A glutamate on a helix is the most distinctive residue of this site on the Desulfovibrionaceae sulfur reduction protein DsrE. It sits between two glutamines, with loops and strands nearby. The binder is a nanobody, numbered sequentially along the chain rather than by an antibody scheme. All structures and binding outcomes here are computed predictions, not measurements.

Target: MNYDLCLHIDSKEPAILKLVLMNAANYIKALPGERFQLVVVANGPSAVQFHKSNEEFRAIAAPLQEQGLRIAICANALANSNMTRDDIWPGCDVVPAGLVEIVRLQREGFAYIKP

Starting nanobody: QVQLVESGGGLVQAGGSLRLSCAASGLTYSTGVMAWFRRAPGKEREFVAAISRLSGKTYYADSVKGRFTISRDHAKNTVSLQMNSLRPEDTAVYYCAAAYRGTKDLDLFEPLVNYWGQGTRVTVSA

Predicted starting complex, target first:
């Protein structure tokens, strides 16, 4: 079964990011030994939450990134928040447009969930 | 499209050294681990070493600990295997591998590999 999953966040609310990261953690835990990609795509106001100064959520995300959680942040969202790739957590991808990335992932067979 | 290309294989005398390199292209951070495996003639492929792409933490098979060193170069998206104190039993085709995630039980790691290189031959003469 293909378990490739795209999780989408566009909210600046910390509770939503915590939910997304908890969902990612539970998904990995539920699928031991399965080969799948797990991607969080962040666009809109959510970009501010990935600022490297957000130490609490960096600490939550780091072990998930170690386990192959990809975080893909929309370049337009960063620009609208006056941020560059130097301002975000290590190990994040910056994509030209978040919605285009989501369409591409779905065409590749990813499931899509916006928590 | 992910591609893994090994280089650095060759013939070396026992006690010698070789450095293998793996150039990776097309990887995203969905791929969290890179590794080396090897297959000796007539044997099953076996794990050699792995490295986390993000943290740089390393893992080694017992048979190579203290002799082989895996390392990474973030800027060039390459992974290297420095092989010192080579023995005839290290003779094998060495494969670069990449996986979305690893496992603490190294015996269970090979089924998790998503991408394989073509292999590079290492021959260690007595």
């Amino acid at each position: 079964m293909n378990y490739d999953l795209c999780l989408h966040i566009d909210s600046k609310e910390p509770a939503i990011l915590k939910l997304v990261l908890m969902n990612a953690a539970n998904y990995i835990k539920a699928l031991p030994g399965e080969r799948f990609q797990l991607v969080v795509v962040a666009n809109g106001p959510s970009a501010v939450q990935f600022h490297k100064s957000n130490e609490e959520f960096r600490a939550i995300a780091a072990p998930l990134q170690e386990q192959g959680l990809r975080i893909a942040i929309c370049a337009n969202a960063l620009a609208n928040s006056n941020m560059t790739r130097d301002d975000i957590w290590p190990g994040c991808d910056v994509v030209p447009a978040g919605l285009v990335e989501i369409v591409r992932l779905q065409r590749e067979g990813f499931a899509y969930i916006k928590p | 499209q992910v591609q893994l290309v090994e280089s650095g294989g060759g013939l070396v005398q026992a006690g010698g050294s070789l450095r293998l390199s793996c150039a990776a292209s097309g990887l995203t951070y969905s791929t969290g681990v890179m590794a080396w495996f090897r297959r000796a003639p007539g044997k099953e492929r076996e794990f050699v070493a792995a490295i986390s792409r993000l943290s740089g933490k390393t893992y080694y098979a017992d048979s190579v600990k203290g002799r082989f060193t895996i390392s990474r170069d973030h800027a060039k998206n390459t992974v290297s295997l420095q092989m010192n104190s080579l023995r005839p039993e290290d003779t094998a085709v060495y494969y670069c591998a990449a996986a979305y995630r690893g496992t603490k039980d190294l015996d269970l790691f090979e089924p998790l590999v998503n991408y394989w290189g073509q292999g590079t031959r290492v021959t260690v003469s007595a």

## Mutant 1: positions 30, 54, 101

The mutations are S to Y at position 30 (CDR1), L to Y at 54 (CDR2) and R to M at 101 (CDR3). S30 touches target Q37, L54 touches target Q65, and R101 hydrogen-bonds to the target backbone at F36 and Q67. In the modelled complex, this mutant binds far less favorably than the starting design. No reliable pose emerges to explain why.

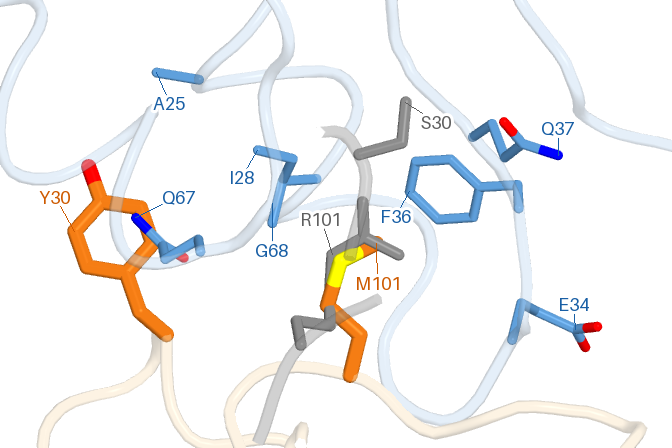
R to M at 101 and S to Y at 30 near target F36, Q37 and Q67, with old side chains gray, new ones orange and target residues blue. In every panel, a dashed line is a polar contact in that particular model; some don't hold up in repeat predictions, and the text doesn't count them.

## Mutant 2: positions 101, 111

R to N at position 101 replaces the same backbone-binding arginine, while P to N at 111 changes a CDR3 residue grazing target R35. The pair is predicted to be highly detrimental. The pose is uncertain, though asparagine may be too short to fill the arginine's place.

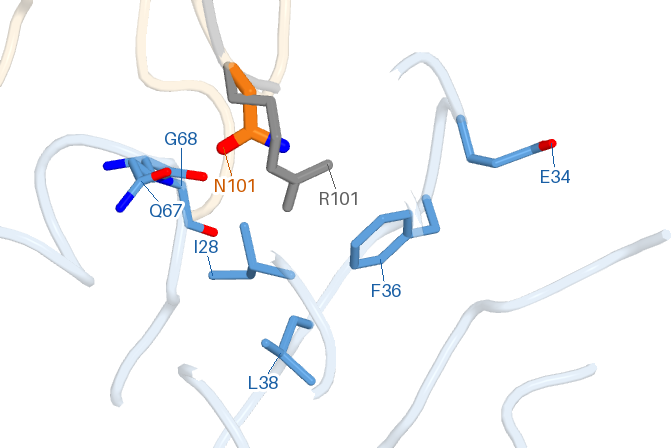
R to N at 101, overlaid on the earlier pose, near target F36 and Q67.

## Mutant 3: positions 54, 111

L to Y at position 54, against target Q65, comes with P to R at 111, at the fringe of target R35. This is likely beneficial, and both mutations enter the running best. The pose shifts: Y54 keeps Q65 and reaches target G91, while binder Y29 moves onto target R70 and D93. R111 stays peripheral, so the ring bridging helix and loop is a plausible explanation, though it is not tested alone.

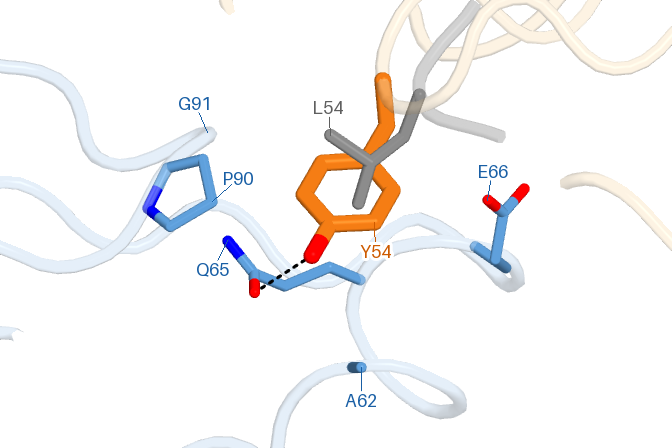
L to Y at 54 near target Q65 and G91.

## Mutant 4: positions 52, 53, 57

CDR2 receives S to A at position 52, R to N at 53 and K to S at 57. Of the old residues, only S52 has a steady contact, a hydrogen bond to target E66. Predicted affinity improves, and all three are carried forward. A52 rests against E66, S57 hydrogen-bonds to it, and N53 makes no lasting contact. Smaller side chains may let the loop settle around the glutamate, but the credit cannot be divided.

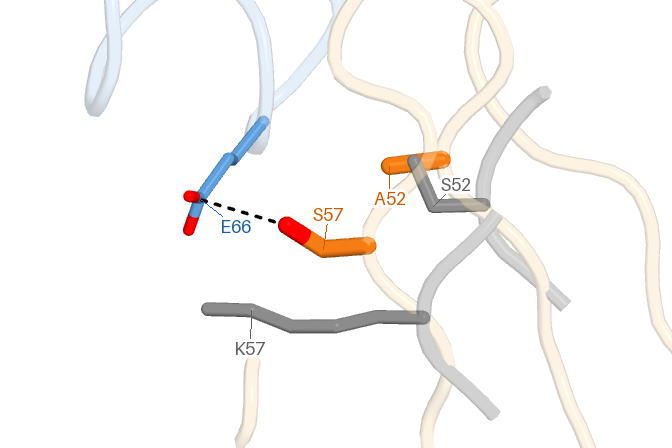
S to A at 52 and K to S at 57 beside target E66.

## Mutant 5: positions 55, 112

S to F at position 55 replaces a contact with target E66, and L to F at 112 (CDR3) replaces contacts with target G33 and R35. Computationally, this binds less well than the running best. Both rings touch more of the target, but binder A52 loses E66 and Y54 loses target G68 and L69. The added bulk may displace its neighbors.

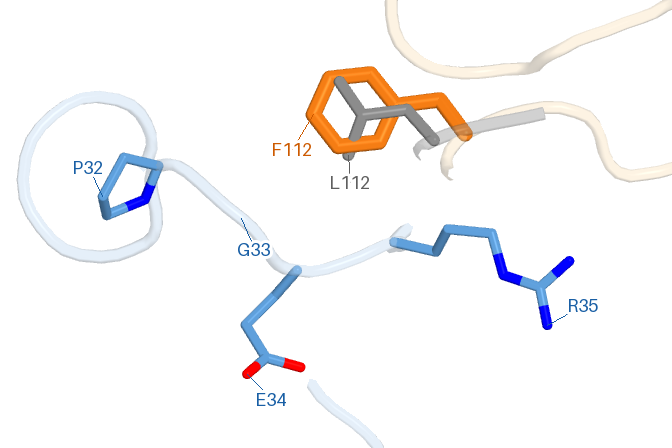
L to F at 112 near target G33, E34 and R35.

## Mutant 6: positions 29, 101, 111

Here the mutations are Y to G at position 29, R to Q at 101 and R to T at 111. Y29 contacts target Q37 and R70, and R111 grazes target R35. R101 now lies against target F36 and hydrogen-bonds to the target backbone at I28, L31 and E34. The simulated complex is far less favorable than the running best. Without a dependable pose, the cause stays open.

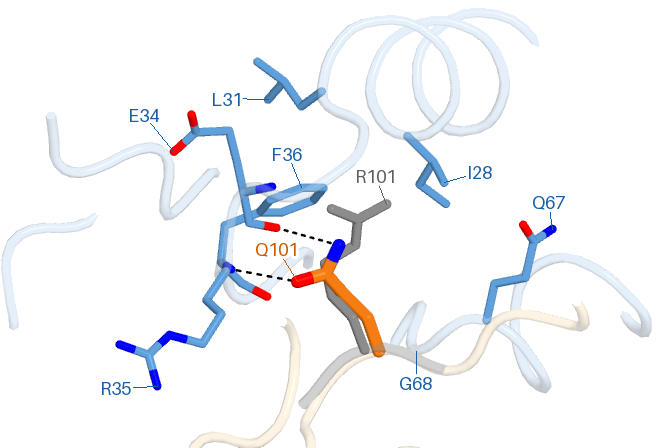
R to Q at 101 near target I28, L31, E34 and F36.

## Mutant 7: positions 55, 100, 113

S to T at position 55, Y to T at 100 and V to W at 113 alter residues contacting target E66, Q37 and R35 respectively, the last through the binder's backbone. Together they are predicted to harm binding severely. No convincing pose forms. Losing the ring at 100 or crowding 113 could be responsible.

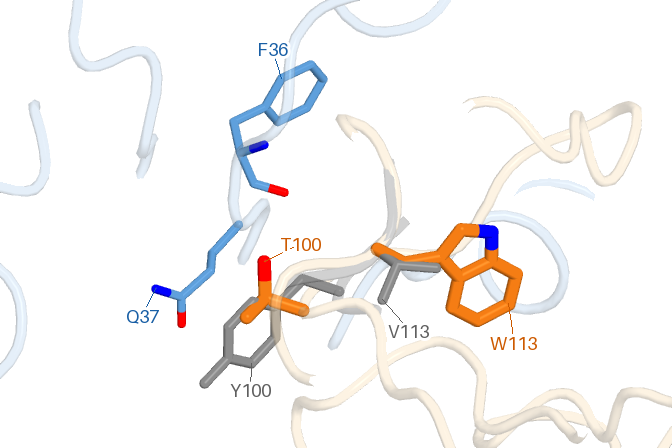
Y to T at 100 and V to W at 113, overlaid on the earlier pose, near target F36 and Q37.

## Mutant 8: positions 29, 54, 59

This mutant has Y to Q at positions 29 and 54, plus Y to R at 59. Y29 contacts target Q37 and R70, Y54 spans a target patch including Q65, L69 and G91, and Y59 hydrogen-bonds to target E66. Relative to the running best, the set is likely detrimental. Q29 keeps only R70, Q54 keeps only G91, and R59 has no steady contact despite its complementary charge. Flexible side chains probably cover this surface less well than rings.

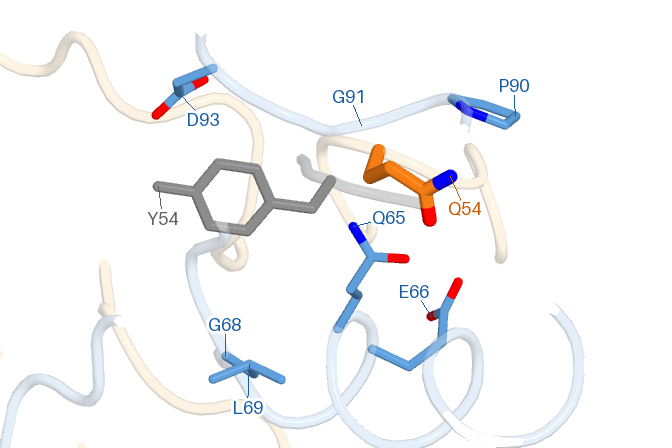
Y to Q at 54 near target Q65, L69 and G91.

## Mutant 9: position 101

R to I at position 101 removes the side chain that hydrogen-bonds to the backbone of target I28, L31 and E34. Predicted affinity is about the same, and the running best keeps arginine. I101 sits against target F36 and G68, suggesting that hydrophobic packing can stand in for those bonds.

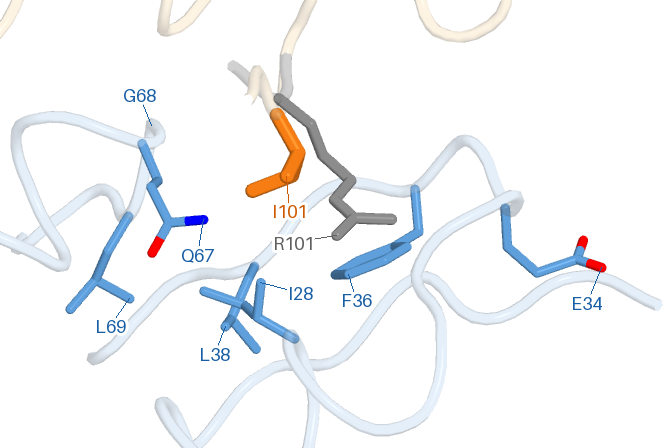
R to I at 101 near target F36 and G68.

## Mutant 10: positions 100, 101, 112

Y to R at position 100, R to Y at 101 and L to N at 112 change the CDR3 residues lying on target Q37, F36, and G33 with R35, respectively. Computed binding falls far below the running best. The pose is unresolved, so no single mutation can be blamed.

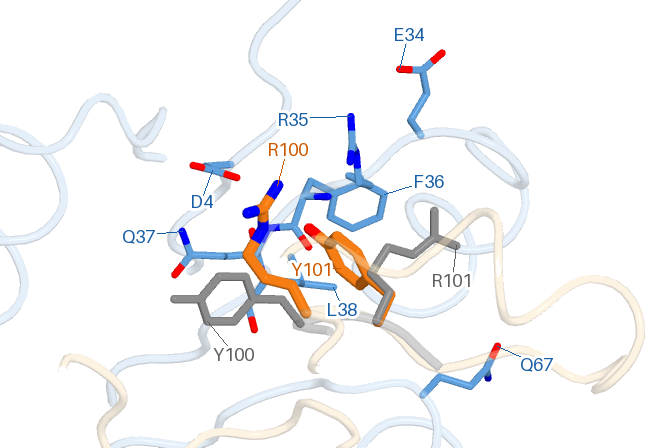
R to Y at 101 and Y to R at 100, overlaid on the earlier pose, near target F36 and Q37.

## Mutant 11: positions 100, 101, 102

Y to Q at position 100 and R to Q at 101 change the partners of target Q37 and F36. G to T at 102 changes a residue bonded backbone to backbone with target Q67. In simulation, this mutant binds far less favorably. Those contacts survive, but elsewhere binder Y29 loses its bond to Q37 and A52 leaves target E66. The cost may lie in how the other loops sit.

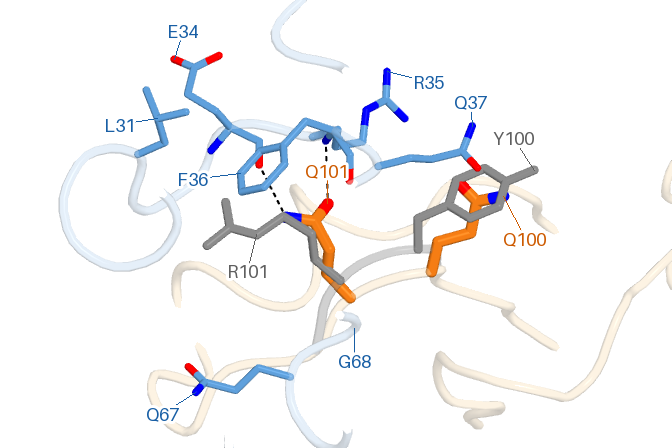
R to Q at 101 and Y to Q at 100 near target E34, F36 and Q37.

## Mutant 12: positions 29, 111, 112

Y to W at position 29 enlarges the ring on target Q37 and R70. R to Q at 111 and L to T at 112 change residues beside target R35. The combination is predicted to be strongly detrimental. Q111 gains hydrogen bonds to target G33 and R35, but W29 loses steady contact and T112 keeps only G33. The new bonds apparently cannot repay the lost packing.

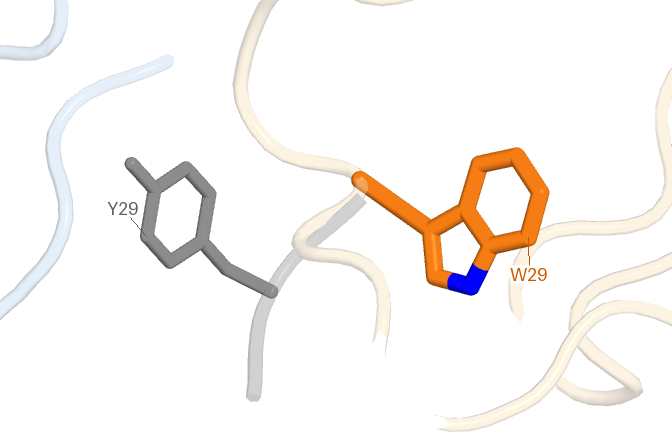
Y to W at 29, with the old binder overlaid on the new pose and no target residue close enough to draw.

## Mutant 13: position 57

S to Y at position 57 replaces a serine hydrogen-bonded to target E66. This is likely neutral, and the running best keeps serine. Y57 still touches E66, but neither it nor binder Y59 hydrogen-bonds there, so those bonds seem replaceable.

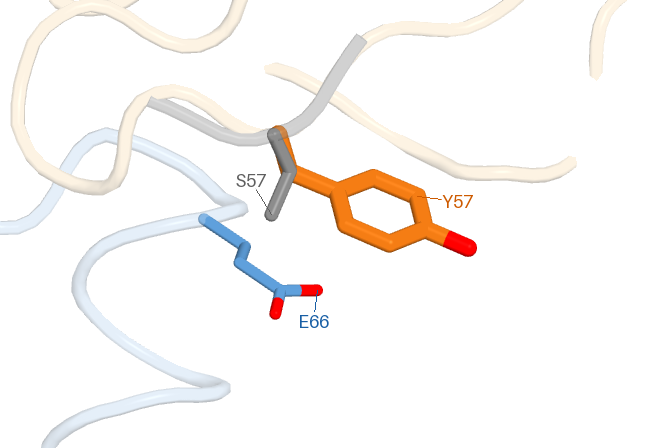
S to Y at 57 beside target E66.

## Mutant 14: position 52

A to H at position 52 replaces a methyl group resting on target E66. Expected affinity improves, and H52 joins the running best. Histidine both packs against E66 and hydrogen-bonds to it, which plausibly suits a carboxylate better. CDR1 adjustments may also help, as binder S30 gains bonds to target D93 and the G91 backbone.

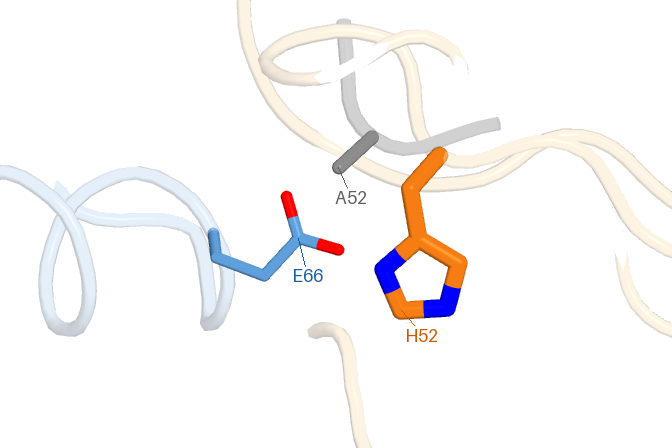
A to H at 52 beside target E66.

## Mutant 15: positions 54, 101, 102

The mutations are Y to Q at position 54, R to F at 101 and G to H at 102. Y54 now covers target A62, Q65, E66 and G91, hydrogen-bonding to Q65, while R101 and G102 hold target F36 and Q67. Computationally, binding is far poorer than the running best. No trustworthy pose is available to separate the effects.

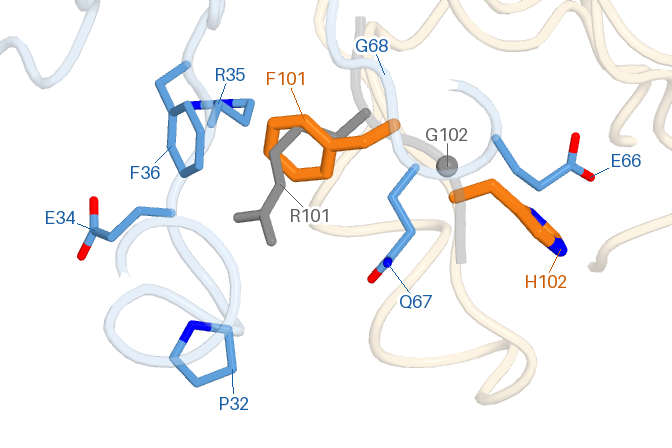
R to F at 101 and G to H at 102, overlaid on the earlier pose, near target F36 and Q67.

## Mutant 16: positions 31, 55, 101

T to Q at position 31 changes a CDR1 residue nestled against target Q65, G68 and L69. S to K at 55 replaces a hydrogen-bond partner of target E66, and R to L at 101 changes the residue on target F36. Modelled binding is far less favorable, with no settled pose. Since isoleucine is tolerated at 101, the longer side chains at 31 and 55 are suspects, although leucine may fit differently.

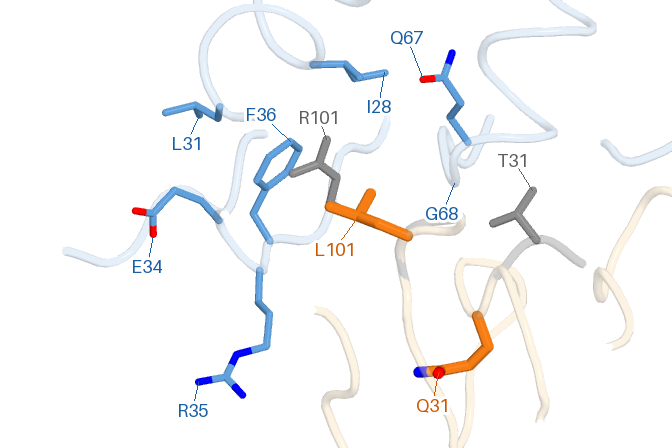
R to L at 101 and T to Q at 31, overlaid on the earlier pose, near target F36 and G68.

## Mutant 17: positions 29, 54, 100

Y to F at positions 29 and 100, with Y to L at 54, strips hydroxyls from the residues on target R70, Q37 and Q65 respectively. This is predicted to be very detrimental. Each still touches its partner, but the hydrogen bond to Q65 disappears and binder T31 loses target G68. Those losses may contribute, though the contacts explain so large a drop only partly.

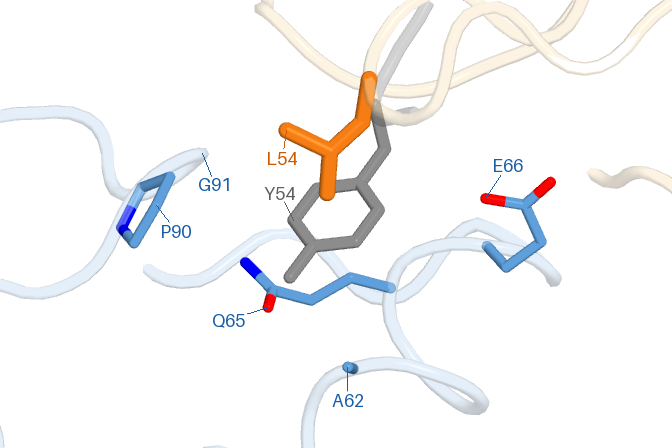
Y to L at 54 near target Q65, P90 and G91.

## Mutant 18: positions 59, 102

Y to S at position 59 shortens a residue now just brushing target E66, and G to D at 102 adds a charge beside target Q67. The pair is likely far worse for binding than the running best. S59 has no steady contact, and D102 keeps the backbone bond, but binder S30 loses its bonds to target G91 and D93. A side chain at 102 may tilt the binder, although that mutation is not isolated.

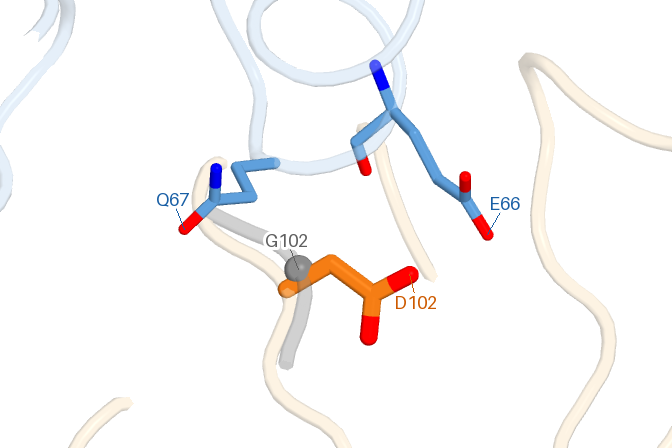
G to D at 102 near target E66 and Q67.

## What the predictions favor

The best design is mutant 14, predicted to bind far better than the start. It carries S to H at position 52, R to N at 53, L to Y at 54, K to S at 57 and P to R at 111.

Final nanobody: QVQLVESGGGLVQAGGSLRLSCAASGLTYSTGVMAWFRRAPGKEREFVAAIHNYSGSTYYADSVKGRFTISRDHAKNTVSLQMNSLRPEDTAVYYCAAAYRGTKDLDLFERLVNYWGQGTRVTVSA

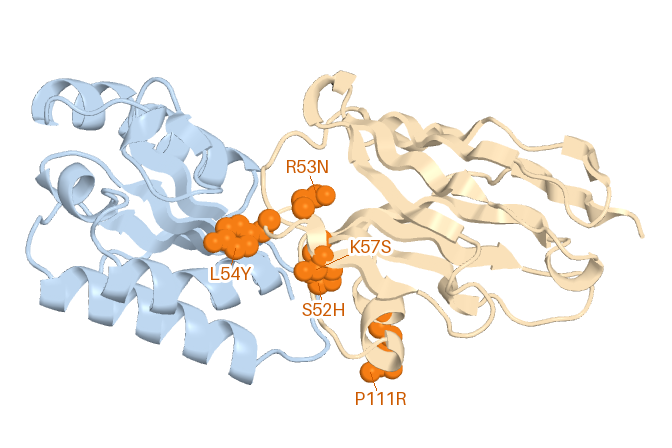
The whole final complex, with the target pale blue, the binder pale orange and side chains that differ from the start as orange spheres.

The predictions favor hydrogen-bond donors around target E66, with histidine at binder position 52 the best-supported choice and serine retained at 55. Position 57 accepts serine or tyrosine. Tyrosine at 54 bridges target Q65 and G91, while binder Y29 lies on target R70 and the small polar S30 and T31 bond to the neighboring surface.

In CDR3, the favored pattern is tyrosine at 100 on target Q37, arginine or isoleucine at 101 on target F36, and glycine at 102 against the target Q67 backbone. Binder L112 and V113 hold the target loop at G33 and R35.

The predictions disfavor replacing the tyrosines at 29, 54 and 100, or enlarging 55 and 102, though all that evidence comes from combined mutations. They also disfavor gaining contacts at one position by unseating its neighbors, unless the fit as a whole improves.